A phenylalanine on one helix of the PRD domain of Staphylococcus epidermidis GlcT is the landmark of this binding site. Around it lie other hydrophobic side chains, bordered by histidines and charged residues. The binder is a nanobody, and each chain is numbered sequentially, without an antibody numbering scheme. All structures and binding effects here are computed, not measured.

Target sequence: LGEDHVVQAVIESVNIINESGLITDDKNLVVALTDHIIYAYKRLKQHQMITNPFVIETKHLYSNAYNVARKVIDKLNKTLDVHFPEDEIGFIALHIASNSEKLSIH

Starting nanobody: EVQLLESGGGEVQPGGSLRLSCAASGFTLSGSFMSWYRQAPGKQREWVSTINLLGLTKYAESVKGRFTISRDNAKNTLYLQMSSLRAEDTAVYYCAKSKGGGVTIGDIDDLYWGQGTLVTVKP

Predicted structure:
């Protein structure tokens, strides 16, 4: 990647997620977050409206991943000097949950 | 090299059923947000259904209860089971993969597309 801010944002996000203990192998997570952050930043700069159709289910079924995702979004906002909408928390939470074999419901 | 190849379209009577397939290559289907869209003649492409990385699904109100999105991860293939078909379901159906780590319903600019498969519901 040619953008130092994106690399920093990915590193910081992975560190937050690893500190949570939810992920045992972050290789796939690094790839998914890199893609996500690039497109999420593009959406903000283009003033695109965003709707996450899975926010309600994700928040209820994967609340621990959702809470970690909130911390990630708070950090991304500072690192990238932006204000991501709450719908982005749900997308980050899905990436956390899908990369955690231990984070199945129940 | 993302590639999506739809199949299974055809002509069907009202009330009939069809199963569409989308063979994916160049990526692991289960790691992506996958969608079906459709485009009727003279209309804009419209969202039909989405399945996420965890297998959670959403449907357009017009197809809810009649269409089922699913996938077979071993075959890297996405499906759309259509039942109780109506004349207004006539369209070219497209398989789509999100480019990023999320999905916005109706945002056609950030998707990889297949070539489409035609479904015709006869009068």
């Amino acid at each position: 990647l040619g953008e130092d801010h994106v690399v920093q944002a990915v590193i910081e996000s992975v560190n937050i997620i690893n500190e949570s203990g939810l992920i045992t192998d972050d290789k796939n997570l690094v790839v998914a977050l890199t893609d996500h952050i690039i497109y999420a930043y593009k959406r903000l700069k283009q003033h695109q409206m965003i709707t996450n159709p899975f926010v309600i289910e994700t928040k209820h079924l994967y609340s621990n991943a959702y809470n970690v995702a909130r911390k990630v979004i708070d950090k991304l906002n500072k690192t990238l000097d932006v204000h991501f909408p709450e719908d982005e928390i749900g997308f980050i939470a899905l990436h956390i949950a899908s990369n955690s074999e231990k984070l199945s419901i129940h | 090299e993302v590639q999506l190849l739809e199949s299974g379209g055809g002509e069907v009577q009202p009330g009939g059923s069809l199963r569409l397939s989308c063979a994916a290559s160049g990526f692991t289907l289960s790691g992506s947000f996958m969608s079906w869209y459709r485009q009727a003649p003279g209309k804009q492409r419209e969202w039909v259904s989405t399945i996420n990385l965890l297998g959670l699904t959403k449907y357009a109100e017009s197809v809810k209860g009649r269409f089922t999105i699913s996938r077979d991860n071993a075959k890297n293939t996405l499906y759309l089971q259509m039942s109780s078909l109506r004349a207004e379901d006539t369209a070219v159906y497209y398989c789509a993969k999100s480019k990023g780590g999320g999905v916005t319903i109706g945002d056609i600019d950030d998707l990889y597309w297949g070539q489409g498969t035609l479904v015709t519901v006869k009068p």

At the start, the binder's Phe33 in CDR1 and Thr50, Asn52, Leu56 and Lys58 in CDR2 gather around that landmark, target Phe54. CDR3 reaches across to target His36, Tyr39, Pro53 and His95. This design is our current lead, and mutations carry forward only when they improve on the lead of the moment.

## Round 1: Positions 52, 102 and 110

Is changing the binder's Asn52 to Met, Gly102 to Leu and Asp110 to Gln an upgrade?

Prediction: No, a downgrade. Asn52 rests against target Phe54 in the current lead, while the other two only graze the target. The variant cannot be placed reliably, so its contacts offer no explanation.

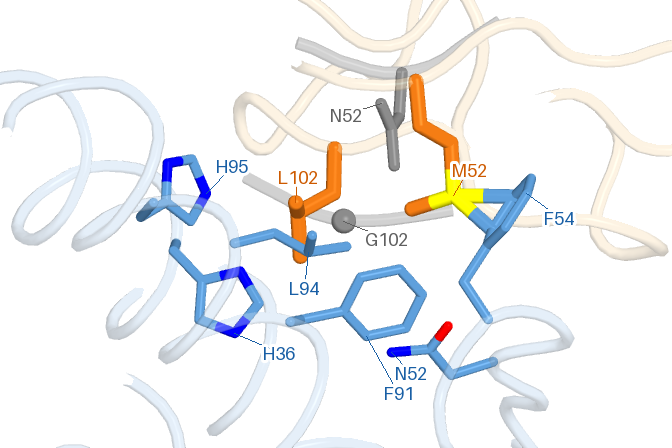
Asn52 to Met and Gly102 to Leu near target His36, Phe54 and Phe91, with old side chains gray, new ones orange and target residues blue. The close-ups each come from a single predicted structure, whose polar contacts are dashed; some don't hold up in repeat predictions, and the text doesn't count them.

## Round 2: Positions 101, 103 and 107

Do Gly101 to Ser, Val103 to Ile and Asp107 to Asn weaken binding?

Prediction: No, binding looks unaffected. Gly101's backbone hydrogen bonds to target His36 and His95 give way to serine bonds with target His36 and Arg43. Ile103 holds target Pro53 but lets go of Phe91, and Asn107 makes no lasting contact. Gains and losses may cancel.

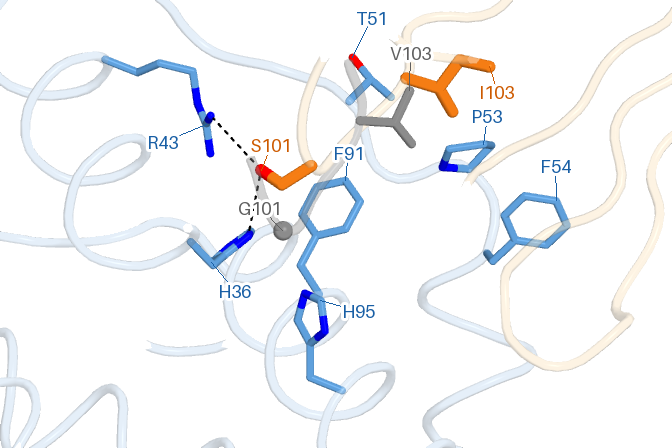
Gly101 to Ser and Val103 to Ile near target His36, Arg43 and Pro53.

## Round 3: Position 57

Does Thr57 to Ile favour binding or disfavour it?

Prediction: Neither, it seems. Both side chains merely brush target Phe54, so the extra hydrophobic surface in CDR2 probably finds little to cover.

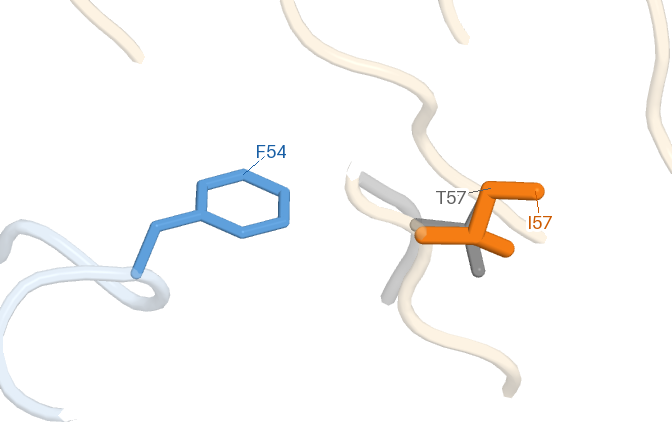
Thr57 to Ile beside target Phe54.

## Round 4: Positions 33, 101 and 103

Is the combination of Phe33 to Val, Gly101 to Tyr and Val103 to Asn an upgrade?

Prediction: No, a downgrade, with no dependable model of the complex. Phe33 and Val103 normally cover hydrophobic target residues, including Phe91. Shrinking one and making the other polar could cost that cover, or tyrosine could crowd the close backbone approach of Gly101.

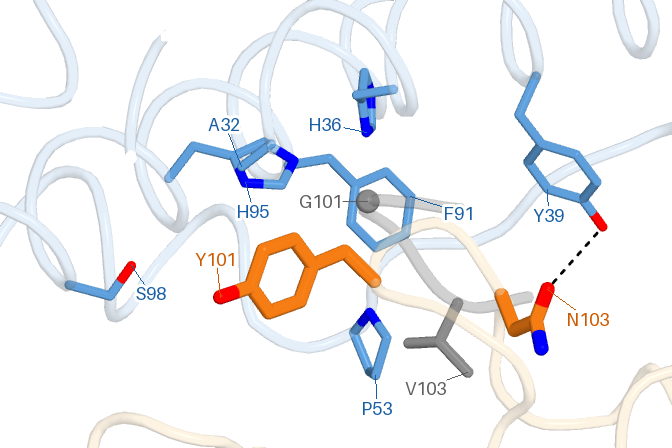
Gly101 to Tyr and Val103 to Asn near target His36, Pro53 and Phe91.

## Round 5: Positions 100, 103 and 104

Do Gly100 to Arg, Val103 to Ile and Thr104 to Asp weaken binding?

Prediction: Yes, they do. Where glycine hardly reached, arginine forms a salt bridge with target Asp35, and Ile103 adds target Phe54. However, position 104 leaves target Ile50, and the binder's Gly101 loses its bond to target His36. A new charge pair may not repay a disturbed loop.

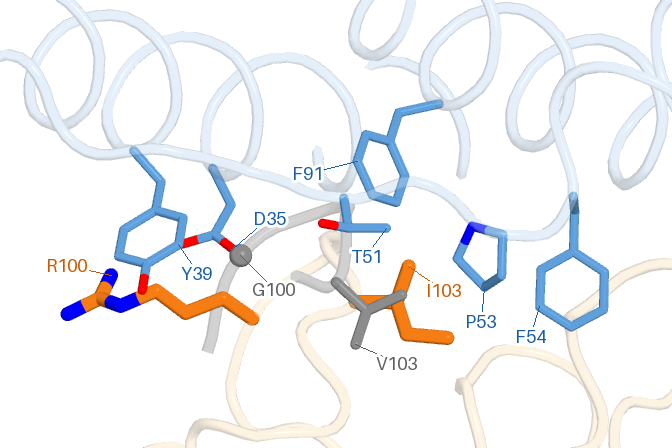
Val103 to Ile and Gly100 to Arg near target Asp35, Tyr39 and Phe54.

## Round 6: Positions 100, 102 and 103

Do Gly100 to His, Gly102 to Tyr and Val103 to Ile favour binding or disfavour it?

Prediction: They favour it strongly, and this becomes the current lead. Two CDR3 glycines that only skimmed the surface now carry rings. His100 hydrogen-bonds to target Asp35, lies against Tyr39 and bonds through its backbone to His36. Tyr102 covers target Arg43, Ile50 and Phe91, while Ile103 stays on target Pro53. Polar rings plausibly suit this mixed aromatic and charged surface, though no mutation is isolated here.

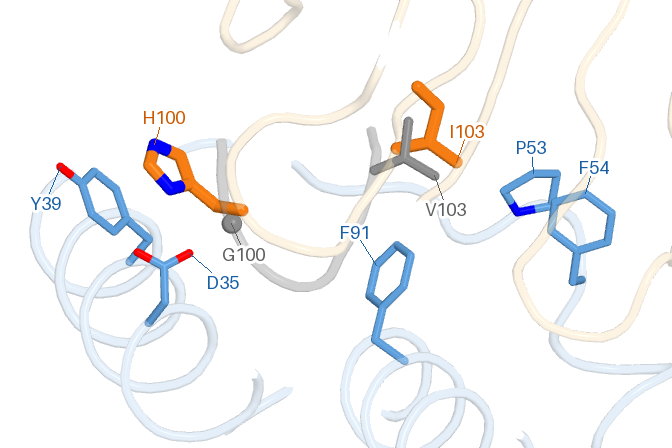
Val103 to Ile and Gly100 to His near target Asp35, Tyr39 and Pro53.

## Round 7: Positions 56, 57 and 103

Do Leu56 to Asn, Thr57 to Met and Ile103 to Met amount to an upgrade?

Prediction: No, more of a sidegrade. Position 56 keeps target Phe54 and trades Leu61 for Glu57. Met57 remains peripheral, and Met103 meets target Pro53 as isoleucine does.

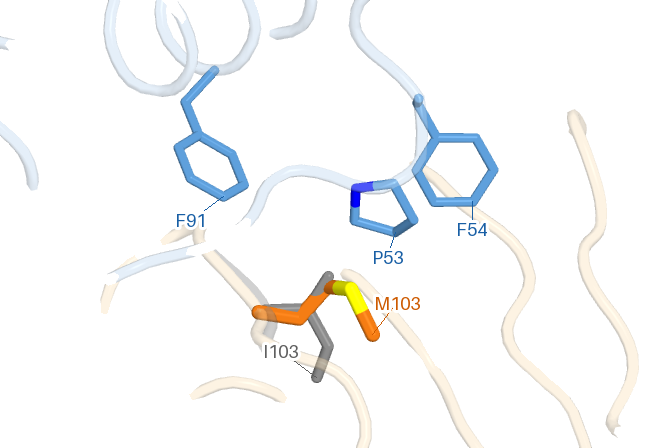
Ile103 to Met near target Pro53, Phe54 and Phe91.

## Round 8: Positions 52, 100 and 105

Do Asn52 to Met, His100 to Trp and Ile105 to Asn weaken binding?

Prediction: Yes, severely, and no convincing bound arrangement emerges. Tryptophan may not fit histidine's place by target Asp35, and asparagine may be too polar to replace Ile105 on target Pro53. Met52 again accompanies a loss, but never appears alone.

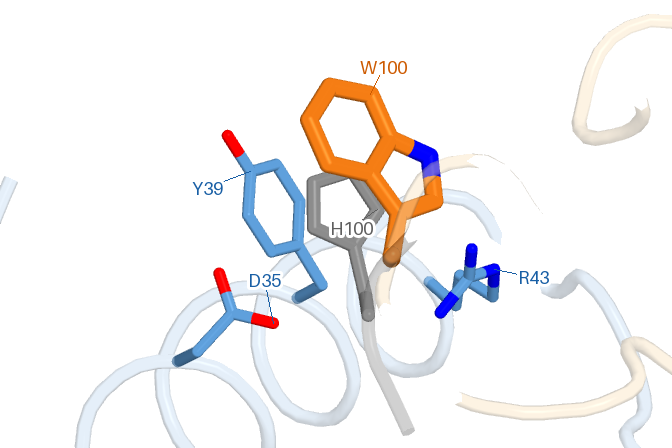
His100 to Trp near target Asp35, Tyr39 and Arg43.

## Round 9: Position 100

Does His100 to Asn favour binding or disfavour it?

Prediction: It disfavours it sharply. Histidine's contacts with target Asp35, His36 and Tyr39 vanish, leaving a glancing touch on Arg43. This single mutation shows that His100 matters, probably because it combines hydrogen bonding with a flat ring that asparagine lacks.

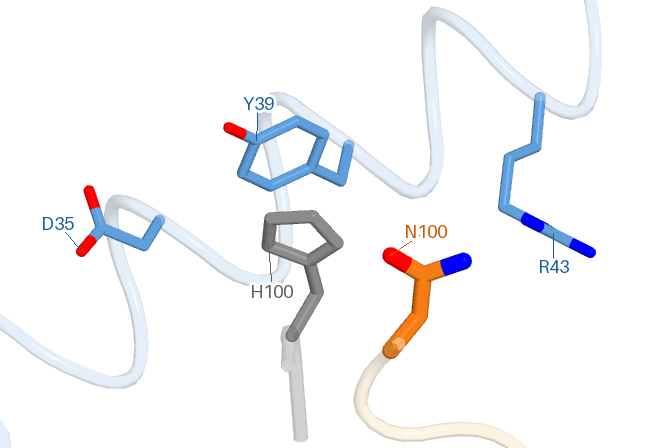
His100 to Asn near target Asp35, Tyr39 and Arg43.

## Round 10: Positions 99, 108 and 110

Is changing Lys99 to Arg, Ile108 to Pro and Asp110 to Asn an upgrade?

Prediction: No, a sidegrade. These CDR3 positions scarcely engage the target before or after. Position 99 gives up a faint contact with target Asp35, and Asn110 just reaches target Gln48.

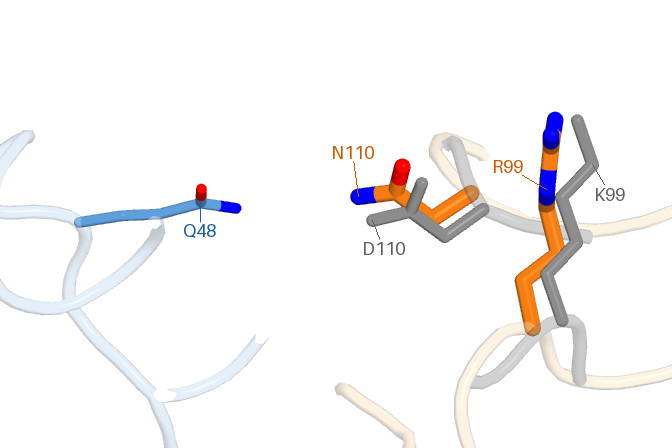
Asp110 to Asn and Lys99 to Arg, with target Gln48.

## Round 11: Positions 104, 110 and 111

Do Thr104 to Asp, Asp110 to Asn and Leu111 to Ala weaken binding?

Prediction: No, they strengthen it, and all three join the current lead. Previously marginal, position 104 now forms a salt bridge with target Arg43. Asn110 gains packing and a hydrogen bond with target Tyr39, while position 111 stays off the interface. Asp104 and Asn110 each appeared earlier without a gain, so their value may depend on their neighbours.

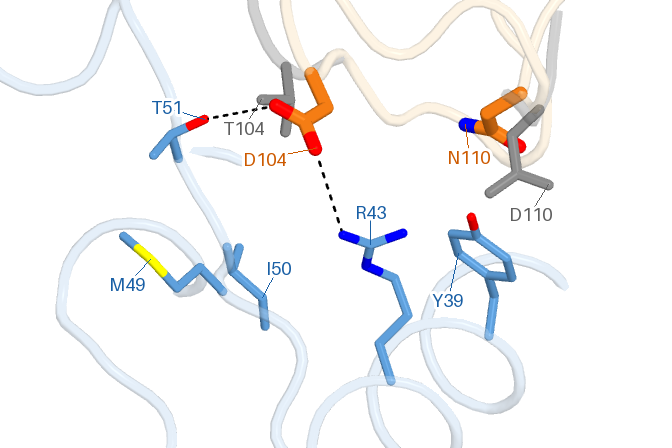
Thr104 to Asp and Asp110 to Asn near target Tyr39, Arg43 and Ile50.

## Round 12: Positions 101, 102 and 110

Do Gly101 to Ser, Tyr102 to Ala and Asn110 to Gly favour binding or disfavour it?

Prediction: They disfavour it heavily. Ser101 adds hydrogen bonds to target Ala32 and Asp35, but Ala102 keeps only target Phe91, giving up His36, Tyr39 and Arg43. Gly110 loses target Tyr39, and the binder's His100 loses its bond to target His36. Together, these losses seem to outweigh serine's gains.

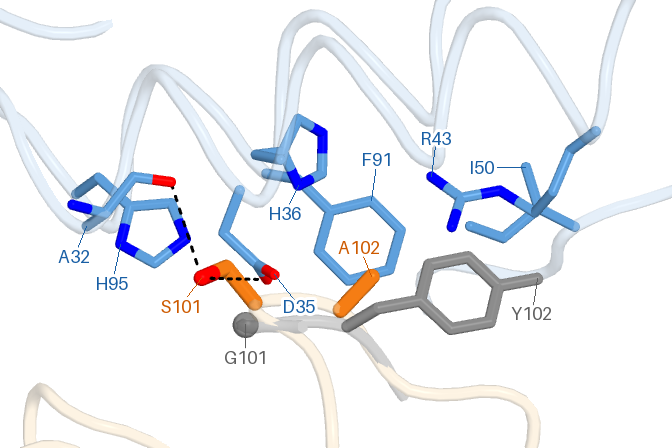
Gly101 to Ser and Tyr102 to Ala near target Asp35, His36 and Phe91.

## Round 13: Positions 100, 102 and 110

Is the set His100 to Arg, Tyr102 to Ser and Asn110 to Gly an upgrade?

Prediction: No, a large downgrade. Arg100 still lies against target Asp35, but its hydrogen bond moves to target Tyr39. Ser102 retains only target Phe91, Gly110 disengages, and the binder's Gly101 loses its backbone bonds. CDR3 appears to loosen broadly.

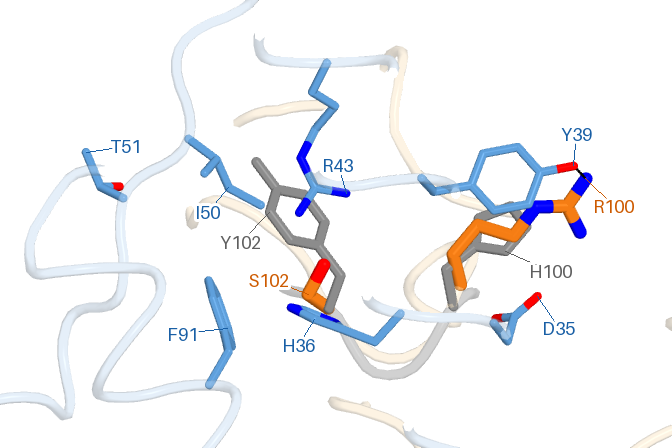
Tyr102 to Ser and His100 to Arg near target Asp35, Tyr39 and Phe91.

## Round 14: Positions 54, 56 and 57

Do Leu54 to Phe, Leu56 to Trp and Thr57 to Val weaken binding?

Prediction: Yes, greatly. Trp56 spreads from target Phe54 onto Glu57, Thr58, Leu61 and Tyr62, and Val57 stays marginal. Yet binder position 54 loses target Ala97, and the binder's Phe33, Leu53 and His100 also shed contacts. Extra bulk in CDR2 may keep the rest from seating properly.

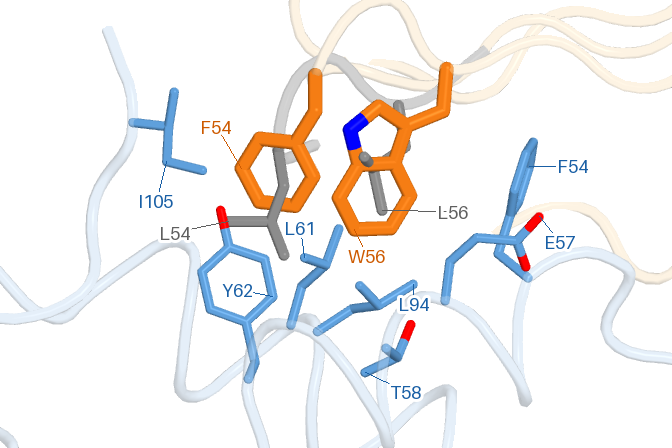
Leu54 to Phe and Leu56 to Trp near target Phe54, Leu61 and Tyr62.

## Round 15: Positions 98, 101 and 102

Do Ser98 to Ala, Gly101 to Ser and Tyr102 to Ala favour binding or disfavour it?

Prediction: Neither, it seems. Binder position 98 stays out of contact. Ala102 again keeps only target Phe91, while Ser101's added bonds to target Ala32 and Asp35 may compensate. Unlike round 12, this variant keeps Asn110, suggesting that it matters, although Ala98 could also contribute.

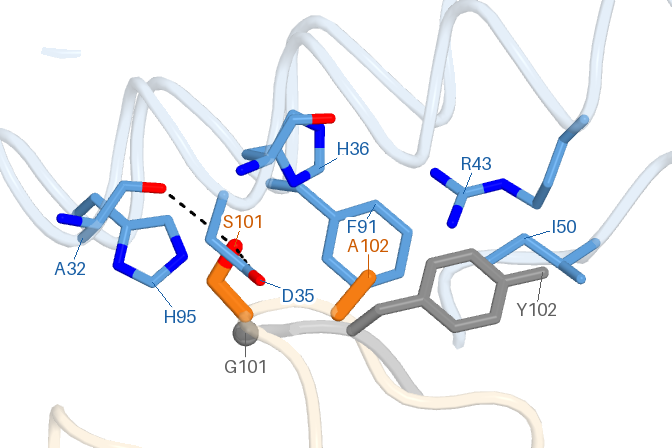
Gly101 to Ser and Tyr102 to Ala near target Ala32, Asp35 and Phe91.

## Round 16: Position 108

Is Ile108 to Pro an upgrade?

Prediction: No, more of a sidegrade. Neither residue holds on to the target. The binder's Asn110 loses its hydrogen bond to target Tyr39, so that particular bond seems dispensable.

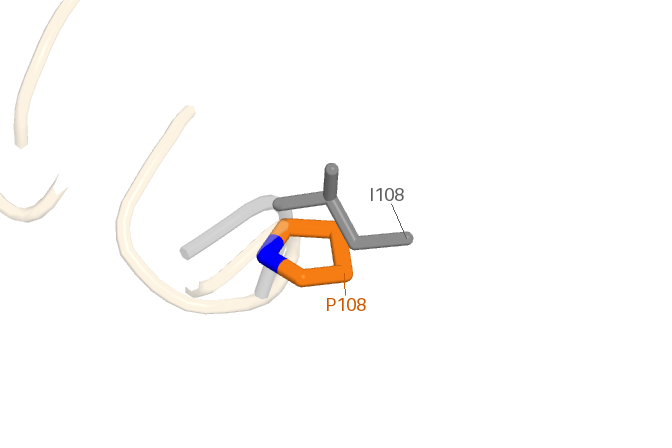
Ile108 to Pro, with no target residue close enough to draw.

## Round 17: Positions 58, 104 and 110

Do Lys58 to Val, Asp104 to Thr and Asn110 to Val weaken binding?

Prediction: Yes, they do. Val58 still covers target Pro53 and Phe54 but cannot pair with Glu57. Thr104 forfeits the salt bridge to target Arg43, Val110 leaves target Tyr39, and the binder's Gly101 loses its backbone bonds. Lost polar pairing is a likely shared cause.

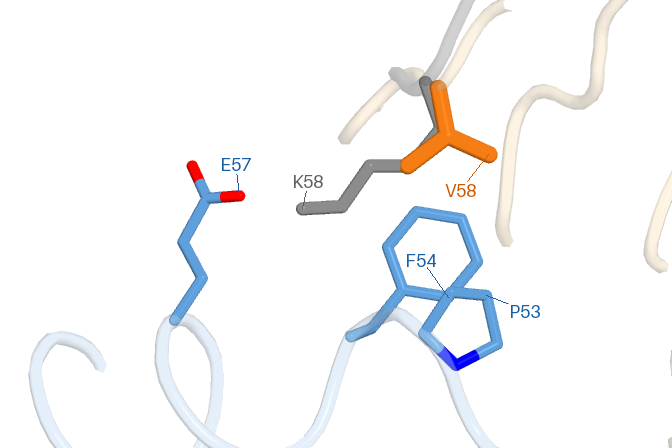
Lys58 to Val near target Pro53, Phe54 and Glu57.

## Round 18: Position 56

Does Leu56 to Ala favour binding or disfavour it?

Prediction: It favours it, and the mutation is kept. Alanine touches target Phe54 as leucine does, and the binder's Asp104 gains contact with target Ile50. The contacts do not fully explain the gain, but less bulk may ease the fit, consistent with the neutral variant carrying Asn56 and the poor one carrying Trp56.

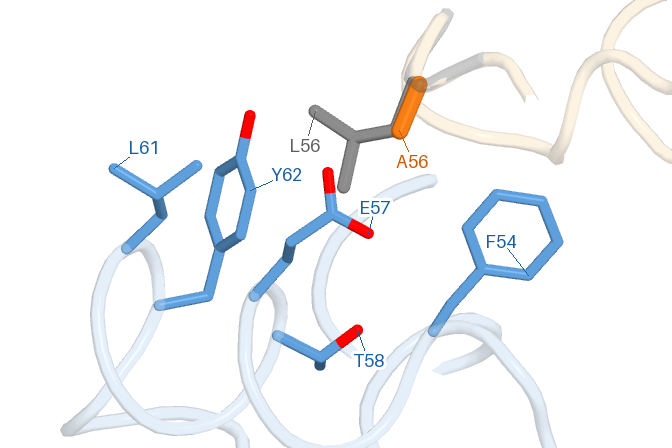
Leu56 to Ala near target Phe54, Glu57 and Leu61.

## What the target wants

The best design combines rounds 6, 11 and 18, carrying Ala56, His100, Tyr102, Ile103, Asp104, Asn110 and Ala111. It is predicted to bind far better than the start, with a confidently modelled interface.

Final nanobody: EVQLLESGGGEVQPGGSLRLSCAASGFTLSGSFMSWYRQAPGKQREWVSTINLLGATKYAESVKGRFTISRDNAKNTLYLQMSSLRAEDTAVYYCAKSKHGYIDIGDIDNAYWGQGTLVTVKP

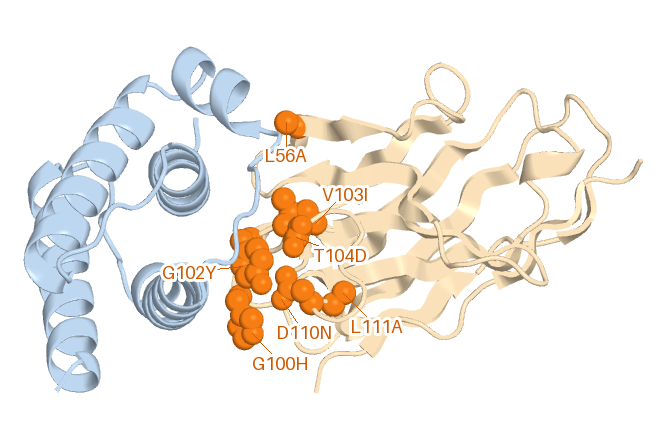
The final complex, with the target pale blue, the binder pale orange and side chains that differ from the start as orange spheres.

The predictions favour hydrophobic cover for target Phe54, Phe91 and Leu94, supplied by the binder's Phe33, Leu54 and Ile103. Binder Thr50, Asn52 and a small residue at 56 complete the fit around target Phe54, while Lys58 offers a positive charge to target Glu57.

In CDR3, they most clearly favour histidine at 100, facing target Asp35 and Tyr39. Binder Gly101 supplies backbone hydrogen bonds and Tyr102 broad packing, though serine and alanine can substitute in one setting. Asp104 and Asn110 are favoured as part of a group, but their bonds to target Arg43 and Tyr39 are absent from the final model, so those pairings are uncertain.

The predictions discourage replacing His100, loading CDR2 with large rings, and stripping several polar contacts at once. A new contact is best judged alongside what the rest of the binder gives up.